# A minibinder on the helices and loops of a methyltransferase

The surface covered by this 79-residue minibinder is built mostly of helices and loops, with aromatic and aliphatic side chains set among charged ones. It belongs to the target, demethylmenaquinone methyltransferase from Planctomycetia. All structures and binding outcomes here are computed predictions, not measurements.

Target sequence: MRPTVSDSTAAHHESNRHFYDRIANAYDLIADSNERAARQTGVRALALKPGESVLELGFGTGNEVLDLAALVGAEGKVAGIDISSGMLAVSQRKLAEAVPAPQAPIDLRLGDARSLPFADNTFDAAYTSFTLELFPEGDIPLVLAEARRVLKPGGRIGIVSMATVRPGNRVSGLEKTYIWMHRHFPHLVDCRPIDTEALVSAAGFEVASCEDLEIWTMPVRVVIGRK

Starting binder: MLSEKEFLKESKEFYEEALKKTPEDQQLGIVKFAMRPLIDAFLPKESKGNLTPSEFRLFELQLDLLMDIDEEIEERQRR

Folding the sequences together gives this model.
């Protein structure tokens, strides 16, 4: 699974495998019905049609890649970008083992969403979940600008993210936990909940819809932005 | 930098306090959403080689602690 993570040393295959096994176990604990429902809400809100081309930013373990592929069908296509070679390997294995096998072409690449390896006006839609909040705050506009660049005119982006509390609502225990982690692990956890609707609007998208959800009392927001 | 023992002690005390203030049917959420930003922030840094051995070790300790707490809550709630 992880030989592509460290092609320079064979001795690290055993160490990398144990590390990624622990990561996979943690993702299994996180990937419960509540989180999946939020991700699925975002995919449905994109209203993908057969034949469309869609890009996923931060495809992780590839769960949504399969859903996107099913929705666009054999006449569509799916592309994906993730910074992690480990996650790319996990996703490629998931695709190879999928039953039924996806009929849409799927093109998963190692890359950085701040500089997408695609031409202007390529995709009908883009999707990202729990990814924008991982970038430094000043870089999020760069990611959204690149997403807008590669979308066709009239195309749309669907974003599912941990979201800032709306004014007047109390801060959840989950948000306080996140703030504590960020404070004490600033080099490991430098992400935070984001004001998704404001970021999408500032990037030049028209906010077509904005849906509030909660996962274990943490605010989650689904935003559809139109180019 | 705190020793590994001090780090685990401080982390455990923090999560225990947070869980005490959280209704029982929401306690797993604290643990799962502590794990998500930890893992998601870690992977880009590891891919770029931007983690020291100490930072990698602290990540491992924190992740293992959270997985242990998750298991303890799940076991308690099965009764």
């Amino acid at each position: 699974m992880r030989p592509t993570v460290s092609d320079s040393t064979a001795a690290h295959h055993e160490s990398n495998r144990h590390f990624y096994d622990r990561i996979a176990n943690a993702y299994d604990l996180i990937a419960d019905s509540n989180e999946r429902a939020a991700r699925q809400t975002g995919v449905r809100a994109l209203a993908l049609k057969p034949g469309e081309s869609v890009l996923e930013l931060g495809f992780g373990t590839g769960n949504e890649v399969l859903d996107l592929a099913a929705l666009v069908g054999a006449e569509g296509k799916v592309a994906g970008i993730d910074i992690s070679s480990g996650m790319l390997a996990v996703s490629q294995r998931k695709l190879a083992e999928a039953v039924p096998a996806p009929q849409a072409p799927i093109d998963l690449r190692l890359g950085d969403a701040r500089s997408l390896p695609f031409a202007d006006n390529t995709f009908d839609a883009a999707y990202t979940s729990f990814t924008l909040e991982l970038f430094p705050e000043g870089d999020i506009p760069l990611v959204l600008a690149e997403a807008r660049r590669v979308l066709k005119p009239g195309g749309r982006i669907g974003i599912v993210s941990m979201a800032t509390v709306r004014p007047g609502n109390r801060v959840s225990g989950l948000e306080k936990t996140y703030i504590w982690m960020h404070r004490h692990f600033p080099h490991l956890v430098d992400c935070r909940p984001i004001d998704t609707e404001a970021l999408v609007s500032a990037a030049g998208f028209e906010v077509a819809s904005c849906e509030d959800l909660e996962i274990w009392t943490m605010p989650v927001r689904v935003v559809i932005g139109r180019k | 930098m705190l020793s590994e023992k001090e780090f685990l002690k401080e982390s455990k005390e923090f999560y225990e306090e947070a869980l005490k203030k959280t209704p029982e049917d929401q306690q797993l959420g604290i643990v799962k959403f502590a794990m998500r930003p930890l893992i998601d922030a870690f992977l880009p840094k590891e891919s770029k080689g931007n983690l020291t051995p100490s930072e990698f070790r602290l990540f491992e300790l924190q992740l293992d602690l959270l997985m242990d707490i998750d298991e303890e809550i799940e076991e308690r709630q099965r009764r």

Each step makes substitutions in the incumbent, the best binder so far. The starting design has no reliably predicted position on the target.

## Along the binder's three helices

Step 1 puts arginine in place of Tyr15, leucine in place of Ile30 and tyrosine in place of Phe33. Against the incumbent, this variant is predicted to bind worse. Neither design settles convincingly on the target, so contacts offer no explanation, and the substitutions are dropped.

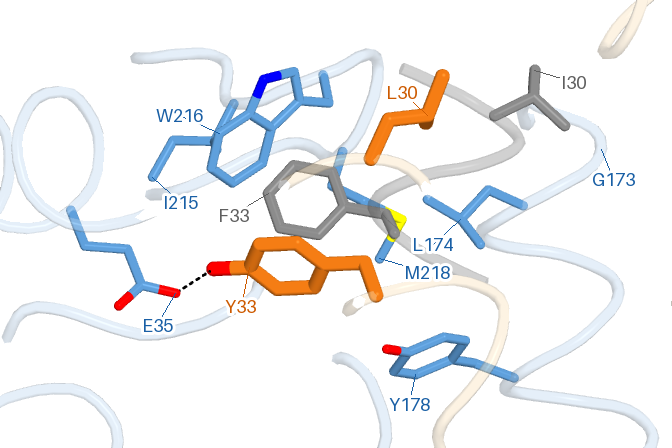
Tyrosine in place of Phe33 and leucine in place of Ile30 near target Glu35, Leu174 and Trp216, with old side chains gray, new ones orange and target residues blue. Each close-up shows one of several predicted models, with close polar atoms joined by dashes; a bond that most other predictions lack is treated as absent in the text.

Step 2 tries tyrosine in place of Phe7, isoleucine in place of Leu28 and arginine in place of Ala41. As modelled, the variant may well bind about as tightly as the incumbent. Its placement remains uncertain, and the starting design stays.

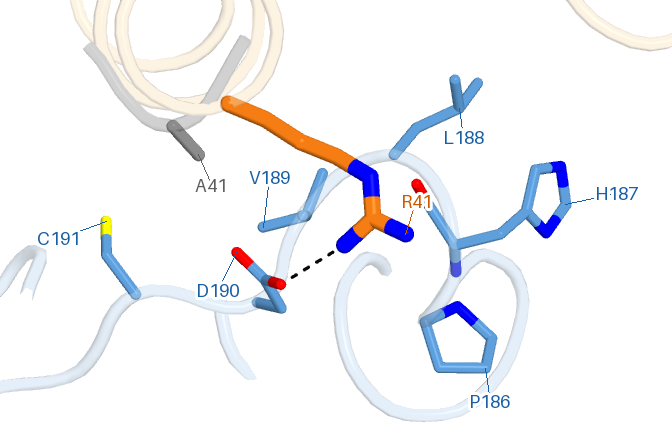
Arginine in place of Ala41, with target His187, Leu188, Val189 and Asp190.

Step 3 brings arginine in place of Lys32, glutamine in place of Glu46 and glutamate in place of Phe56. Their predicted effect is to strengthen binding. A defined interface appears: in the second helix, Arg32 lies against target Leu29 and Ile30, and Gln46 hydrogen-bonds to target Tyr20. Glu56, in the third helix, finds no lasting partner, though losing a greasy phenylalanine could disfavor competing orientations. Credit cannot be divided, and all three carry forward.

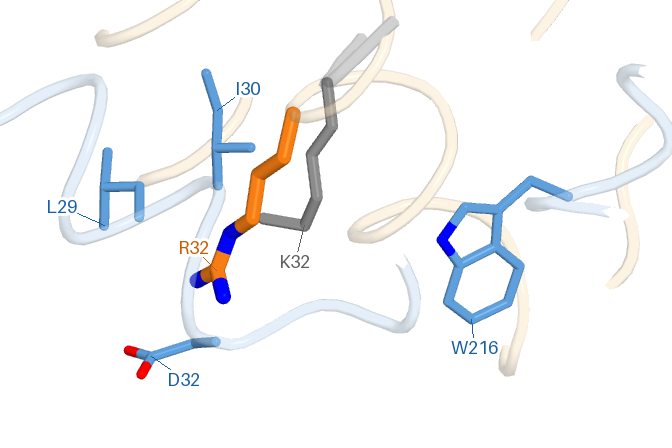
Arginine in place of Lys32, with target Leu29, Ile30, Asp32 and Trp216.

Step 4 combines histidine in place of Phe14, aspartate in place of Gly29 and valine in place of Leu38. This variant is expected to bind about as tightly as the incumbent. His14 keeps phenylalanine's packing against target Thr177 and Trp180 and adds a hydrogen bond to the threonine, while Asp29 bonds to target Asn34. However, Leu38 rests on target Met181 and Phe185, and the shorter valine only grazes the methionine. Gains and losses may cancel, and none of the three is kept.

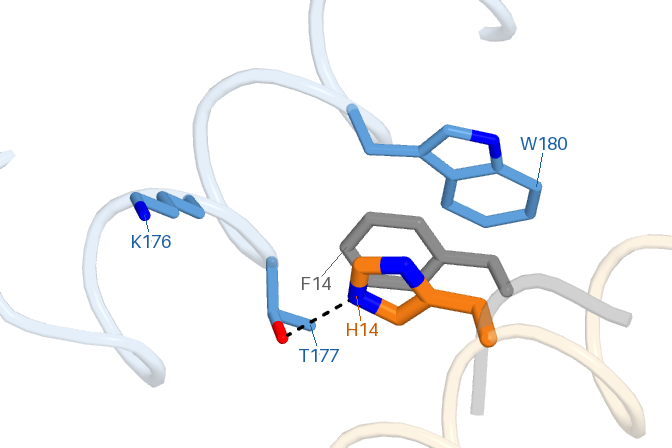
Histidine in place of Phe14, with target Lys176, Thr177 and Trp180.

## The target surface from Phe19 to Tyr27

For step 5, aspartate in place of Glu60, the prediction is unchanged binding. This third-helix position trades packing on target Phe19 for a salt bridge with target Arg22, while binder Ser47 loses its hold on target Ile83. The new charge pair apparently brings no net benefit, and the incumbent stands.

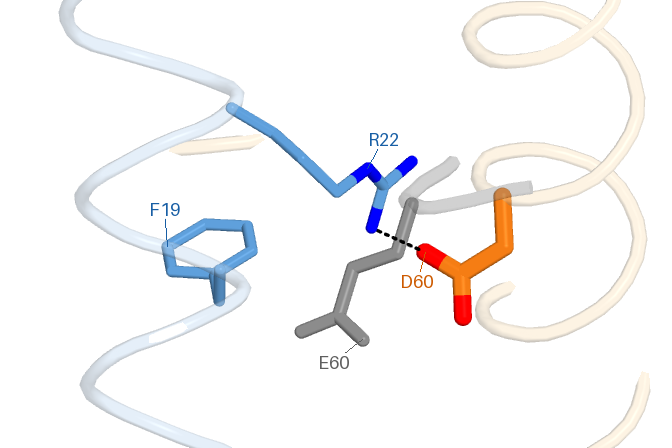
Aspartate in place of Glu60, with target Phe19 and Arg22.

Step 6 sets tryptophan in place of Gly29, methionine in place of Ile39 and arginine in place of Glu55. In the prediction, this looks a far worse binder than the incumbent. The defined binding arrangement disappears, including Ile39's packing on target Tyr27 and Glu55's hydrogen bond to target His187. Tryptophan may be too bulky where glycine skims target Trp216, but any of the three could be responsible. All are discarded.

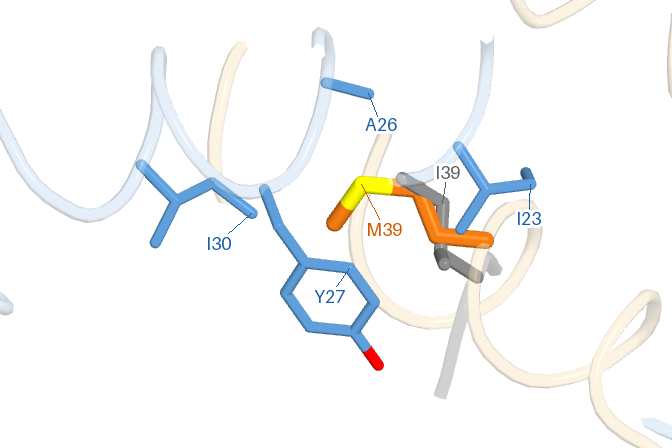
Methionine in place of Ile39, with target Ile23, Ala26, Tyr27 and Ile30.

Step 7 puts glycine in place of Ala41 and leucine in place of Met67. Compared with the incumbent, the variant is predicted to bind better. Leu67 rests on target Ala26 just as methionine does, and Gly41 brushes only target Leu188, where alanine also grazes Val189 and Asp190. These small differences do not explain the gain. Both substitutions are retained.

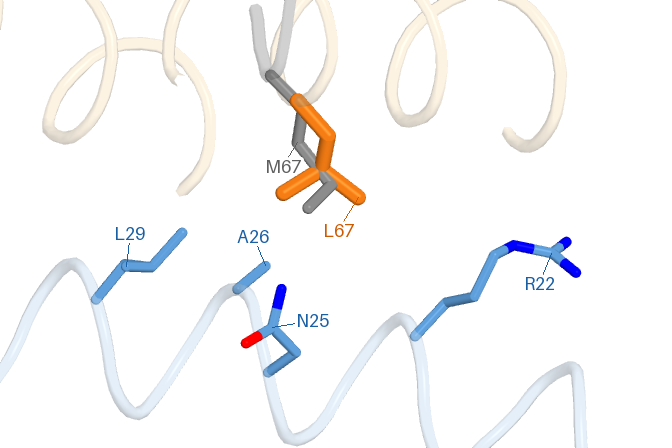
Leucine in place of Met67, with target Arg22, Asn25, Ala26 and Leu29.

## Around target Leu174 and Trp216

Step 8 introduces tyrosine in place of Ile30, glutamate in place of Phe33 and aspartate in place of Glu60. This variant is predicted to bind more tightly than the incumbent. Tyr30 keeps isoleucine's contact with target Leu174 and reaches target Thr177, both packing and hydrogen-bonding there. Glu33 preserves contact with target Leu174 and Ile215 and exchanges Met218 for Trp216, though it sits near the like charge of target Glu35. Asp60 again pairs with target Arg22. Since that substitution alone makes no difference in step 5, the second-helix pair is the likelier source of the gain. All three join the incumbent.

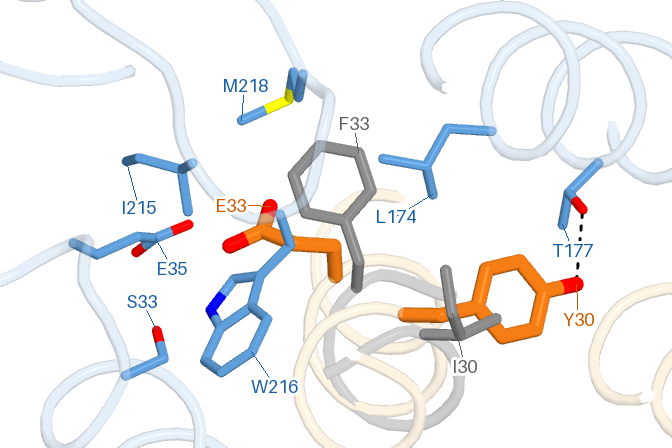
Glutamate in place of Phe33 and tyrosine in place of Ile30, with target Glu35, Leu174, Thr177, Ile215 and Trp216.

Step 9 uses asparagine in place of Glu10, methionine in place of Pro37 and asparagine in place of Leu58. Their modelled effect is to reduce binding. Met37 extends proline's contact with target Tyr178 to Leu174 and Cys191. But Asn10 gives up a hydrogen bond to target His184, and the polar Asn58 abandons leucine's packing on target Phe185. These losses plausibly outweigh the added contact, and the variant is set aside.

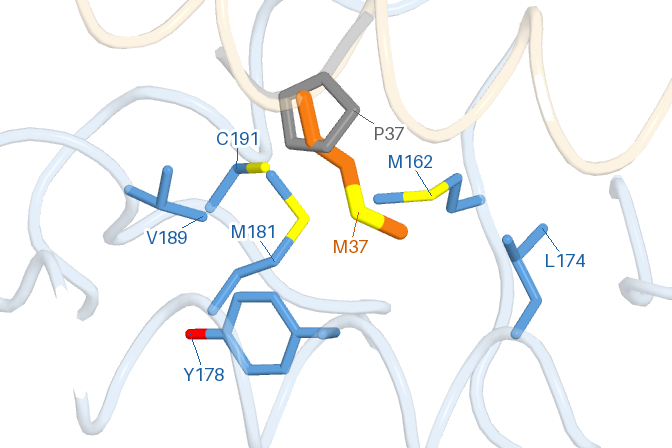
Methionine in place of Pro37, with target Leu174, Tyr178 and Cys191.

The variant in step 10, with methionine in place of Glu33 and alanine in place of Pro44, is predicted to bind far less tightly than the incumbent. Met33 removes the like-charge pairing and still meets target Leu174, Ile215 and Trp216, which looks favorable. Yet Ala44 loses proline's contact with target Ile83, and binder Glu10, Arg36 and Phe42 each lose a contact too. The scattered losses suggest a shifted fit, and neither substitution is kept.

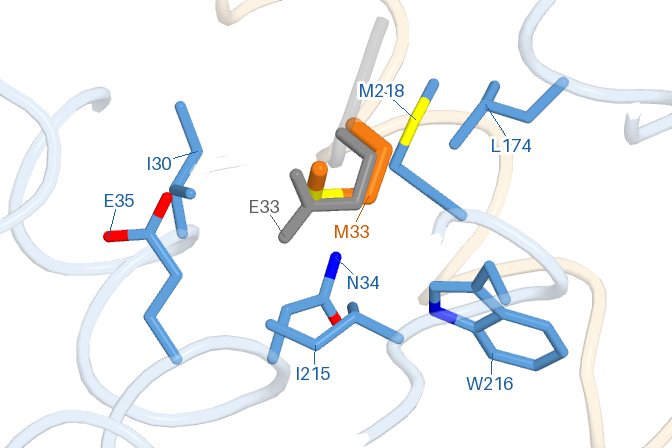
Methionine in place of Glu33, with target Asn34, Glu35, Leu174, Ile215 and Trp216.

## Target Phe19 and the helix bearing Thr177

For step 11, tyrosine in place of Arg32 and isoleucine in place of Phe59, the computed verdict is sharply weaker binding. Tyr32 leaves target Leu29 and Ile30 for Ser33. Phe59 spans target Phe19, Ile23 and Leu188, whereas isoleucine keeps only Leu188 and turns to Phe185. The larger ring may be needed to bridge this hydrophobic patch, although its role is not isolated. The incumbent remains.

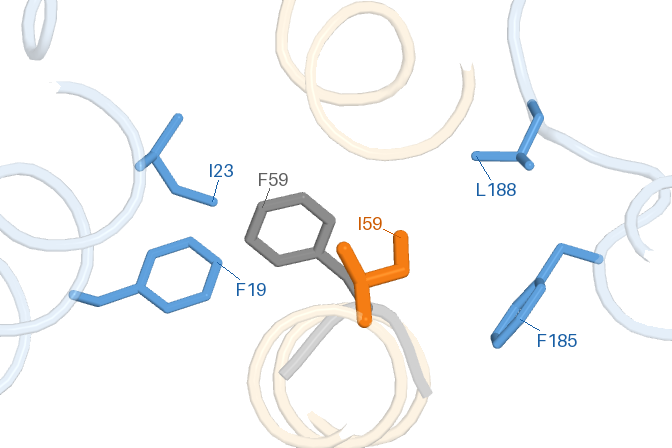
Isoleucine in place of Phe59, with target Phe19, Ile23, Phe185 and Leu188.

Step 12 places valine in place of Ala18 and tyrosine in place of Asp70. As modelled, it looks a worse binder than the incumbent. Alanine and aspartate hardly reach the target, while Val18 meets target Gly173 and Tyr70 lies against target Leu29. The added contacts leave the decline unexplained, and both substitutions are dropped.

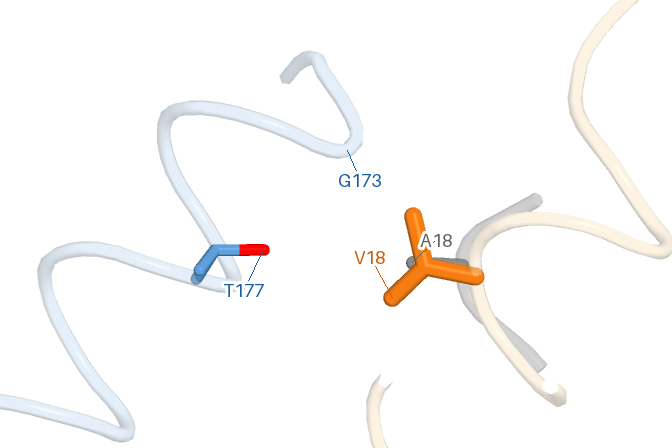
Valine in place of Ala18, with target Gly173 and Thr177.

Step 13 returns to histidine in place of Phe14, now alone. Against the incumbent, it is predicted to bind better. This first-helix ring still packs on target Thr177 and Trp180, but unlike phenylalanine it can hydrogen-bond to the threonine. Binder Tyr15 also gains contact with that residue. The polar ring probably suits this mixed surface, and in step 4 its companions or the earlier background may mask the benefit. His14 carries forward.

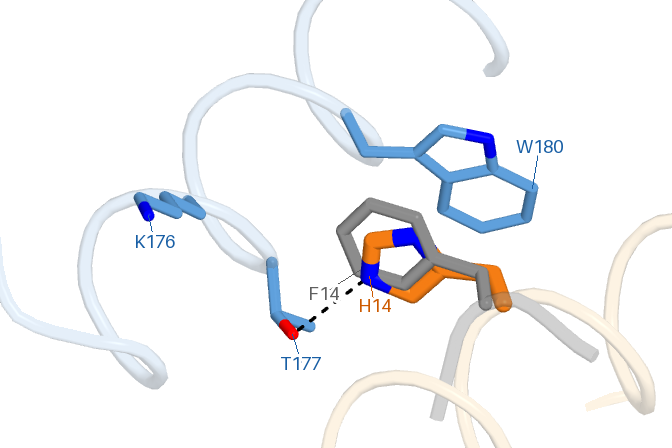
Histidine in place of Phe14, with target Lys176, Thr177 and Trp180.

## Target Ile83 and Leu29

Step 14 tries glutamine in place of Met35, isoleucine in place of Ser47 and glutamate in place of Asp64. The variant is expected to bind far less tightly than the incumbent. Gln35 weakens methionine's packing on target Ala26. Ile47 meets target Ser84 but lacks the hydroxyl with which serine can bond to the backbone of target Ile83. Glu64 keeps aspartate's charge yet loses the salt bridge to target Arg22. Each loss could contribute, and all three substitutions are discarded.

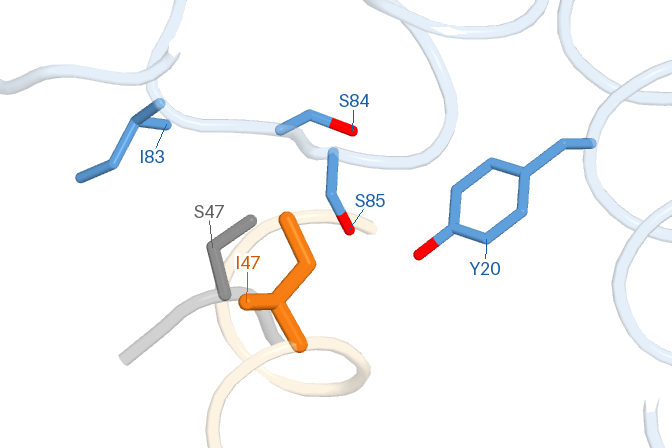
Isoleucine in place of Ser47, with target Tyr20, Ile83, Ser84 and Ser85.

Step 15 pairs isoleucine in place of Val31 with tyrosine in place of Asp70. The predicted effect is to cut binding sharply. Position 31 has no stable target contact in either form, Tyr70 again lies on target Leu29, and binder Leu38 loses target Val189. These changes hardly account for so large a fall, and the incumbent is retained.

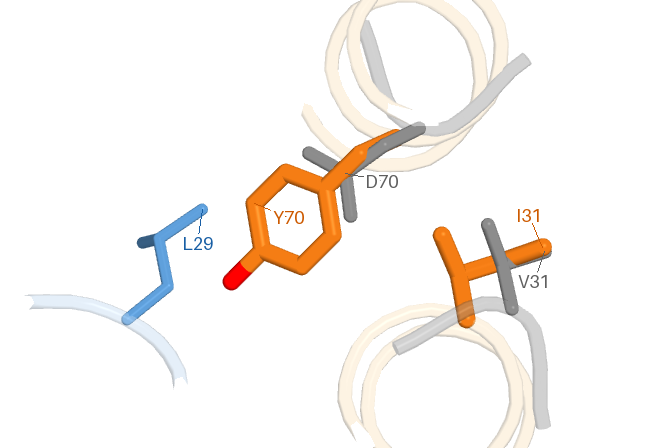
Tyrosine in place of Asp70 and isoleucine in place of Val31, with target Leu29.

## The interface as a whole

The best design comes from step 13 and carries the substitutions of steps 3, 7, 8 and 13. It has a confidently modelled interface and is predicted to bind far better than the starting design.

Final binder: MLSEKEFLKESKEHYEEALKKTPEDQQLGYVREAMRPLIDGFLPKQSKGNLTPSEERLFDLQLDLLLDIDEEIEERQRR

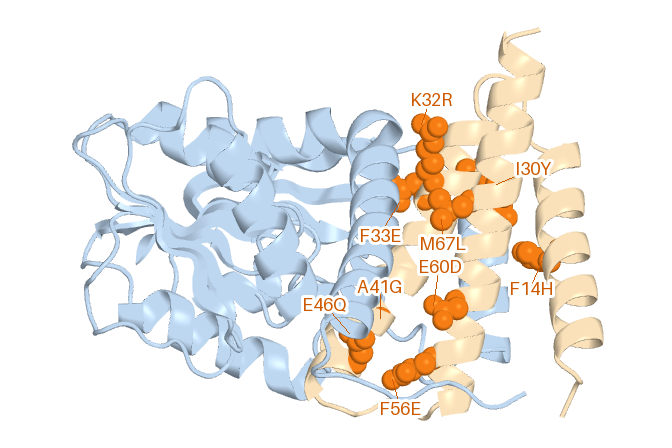
The final complex, with the target pale blue, the binder pale orange and side chains that differ from the start as orange spheres.

The predictions favor a hydrophobic center. Binder Phe42, Leu43 and Phe59 cover the patch around target Phe19 and Ile23, with Ile39 on target Tyr27 and Leu38 and Leu58 on target Phe185. Beside target Thr177, they favor rings that both pack and hydrogen-bond, as binder His14 and Tyr30 do. Only His14 has its benefit shown in isolation.

Around this center, the favored design places Arg32 along target Leu29 and Ile30, Glu33 at target Asn34, Gln46 at target Tyr20 and Ser47 at the backbone of target Ile83. Its Glu55 meets target His187, and Asp60 and Asp64 face target Arg22.

On the evidence of grouped substitutions, the predictions disfavor smaller or polar replacements at binder positions 58 and 59, tryptophan at 29, tyrosine at 70, and the loss of Pro44 or Ser47. Extra hydrophobic contact or the removal of a like-charge pairing does not guarantee better predicted binding.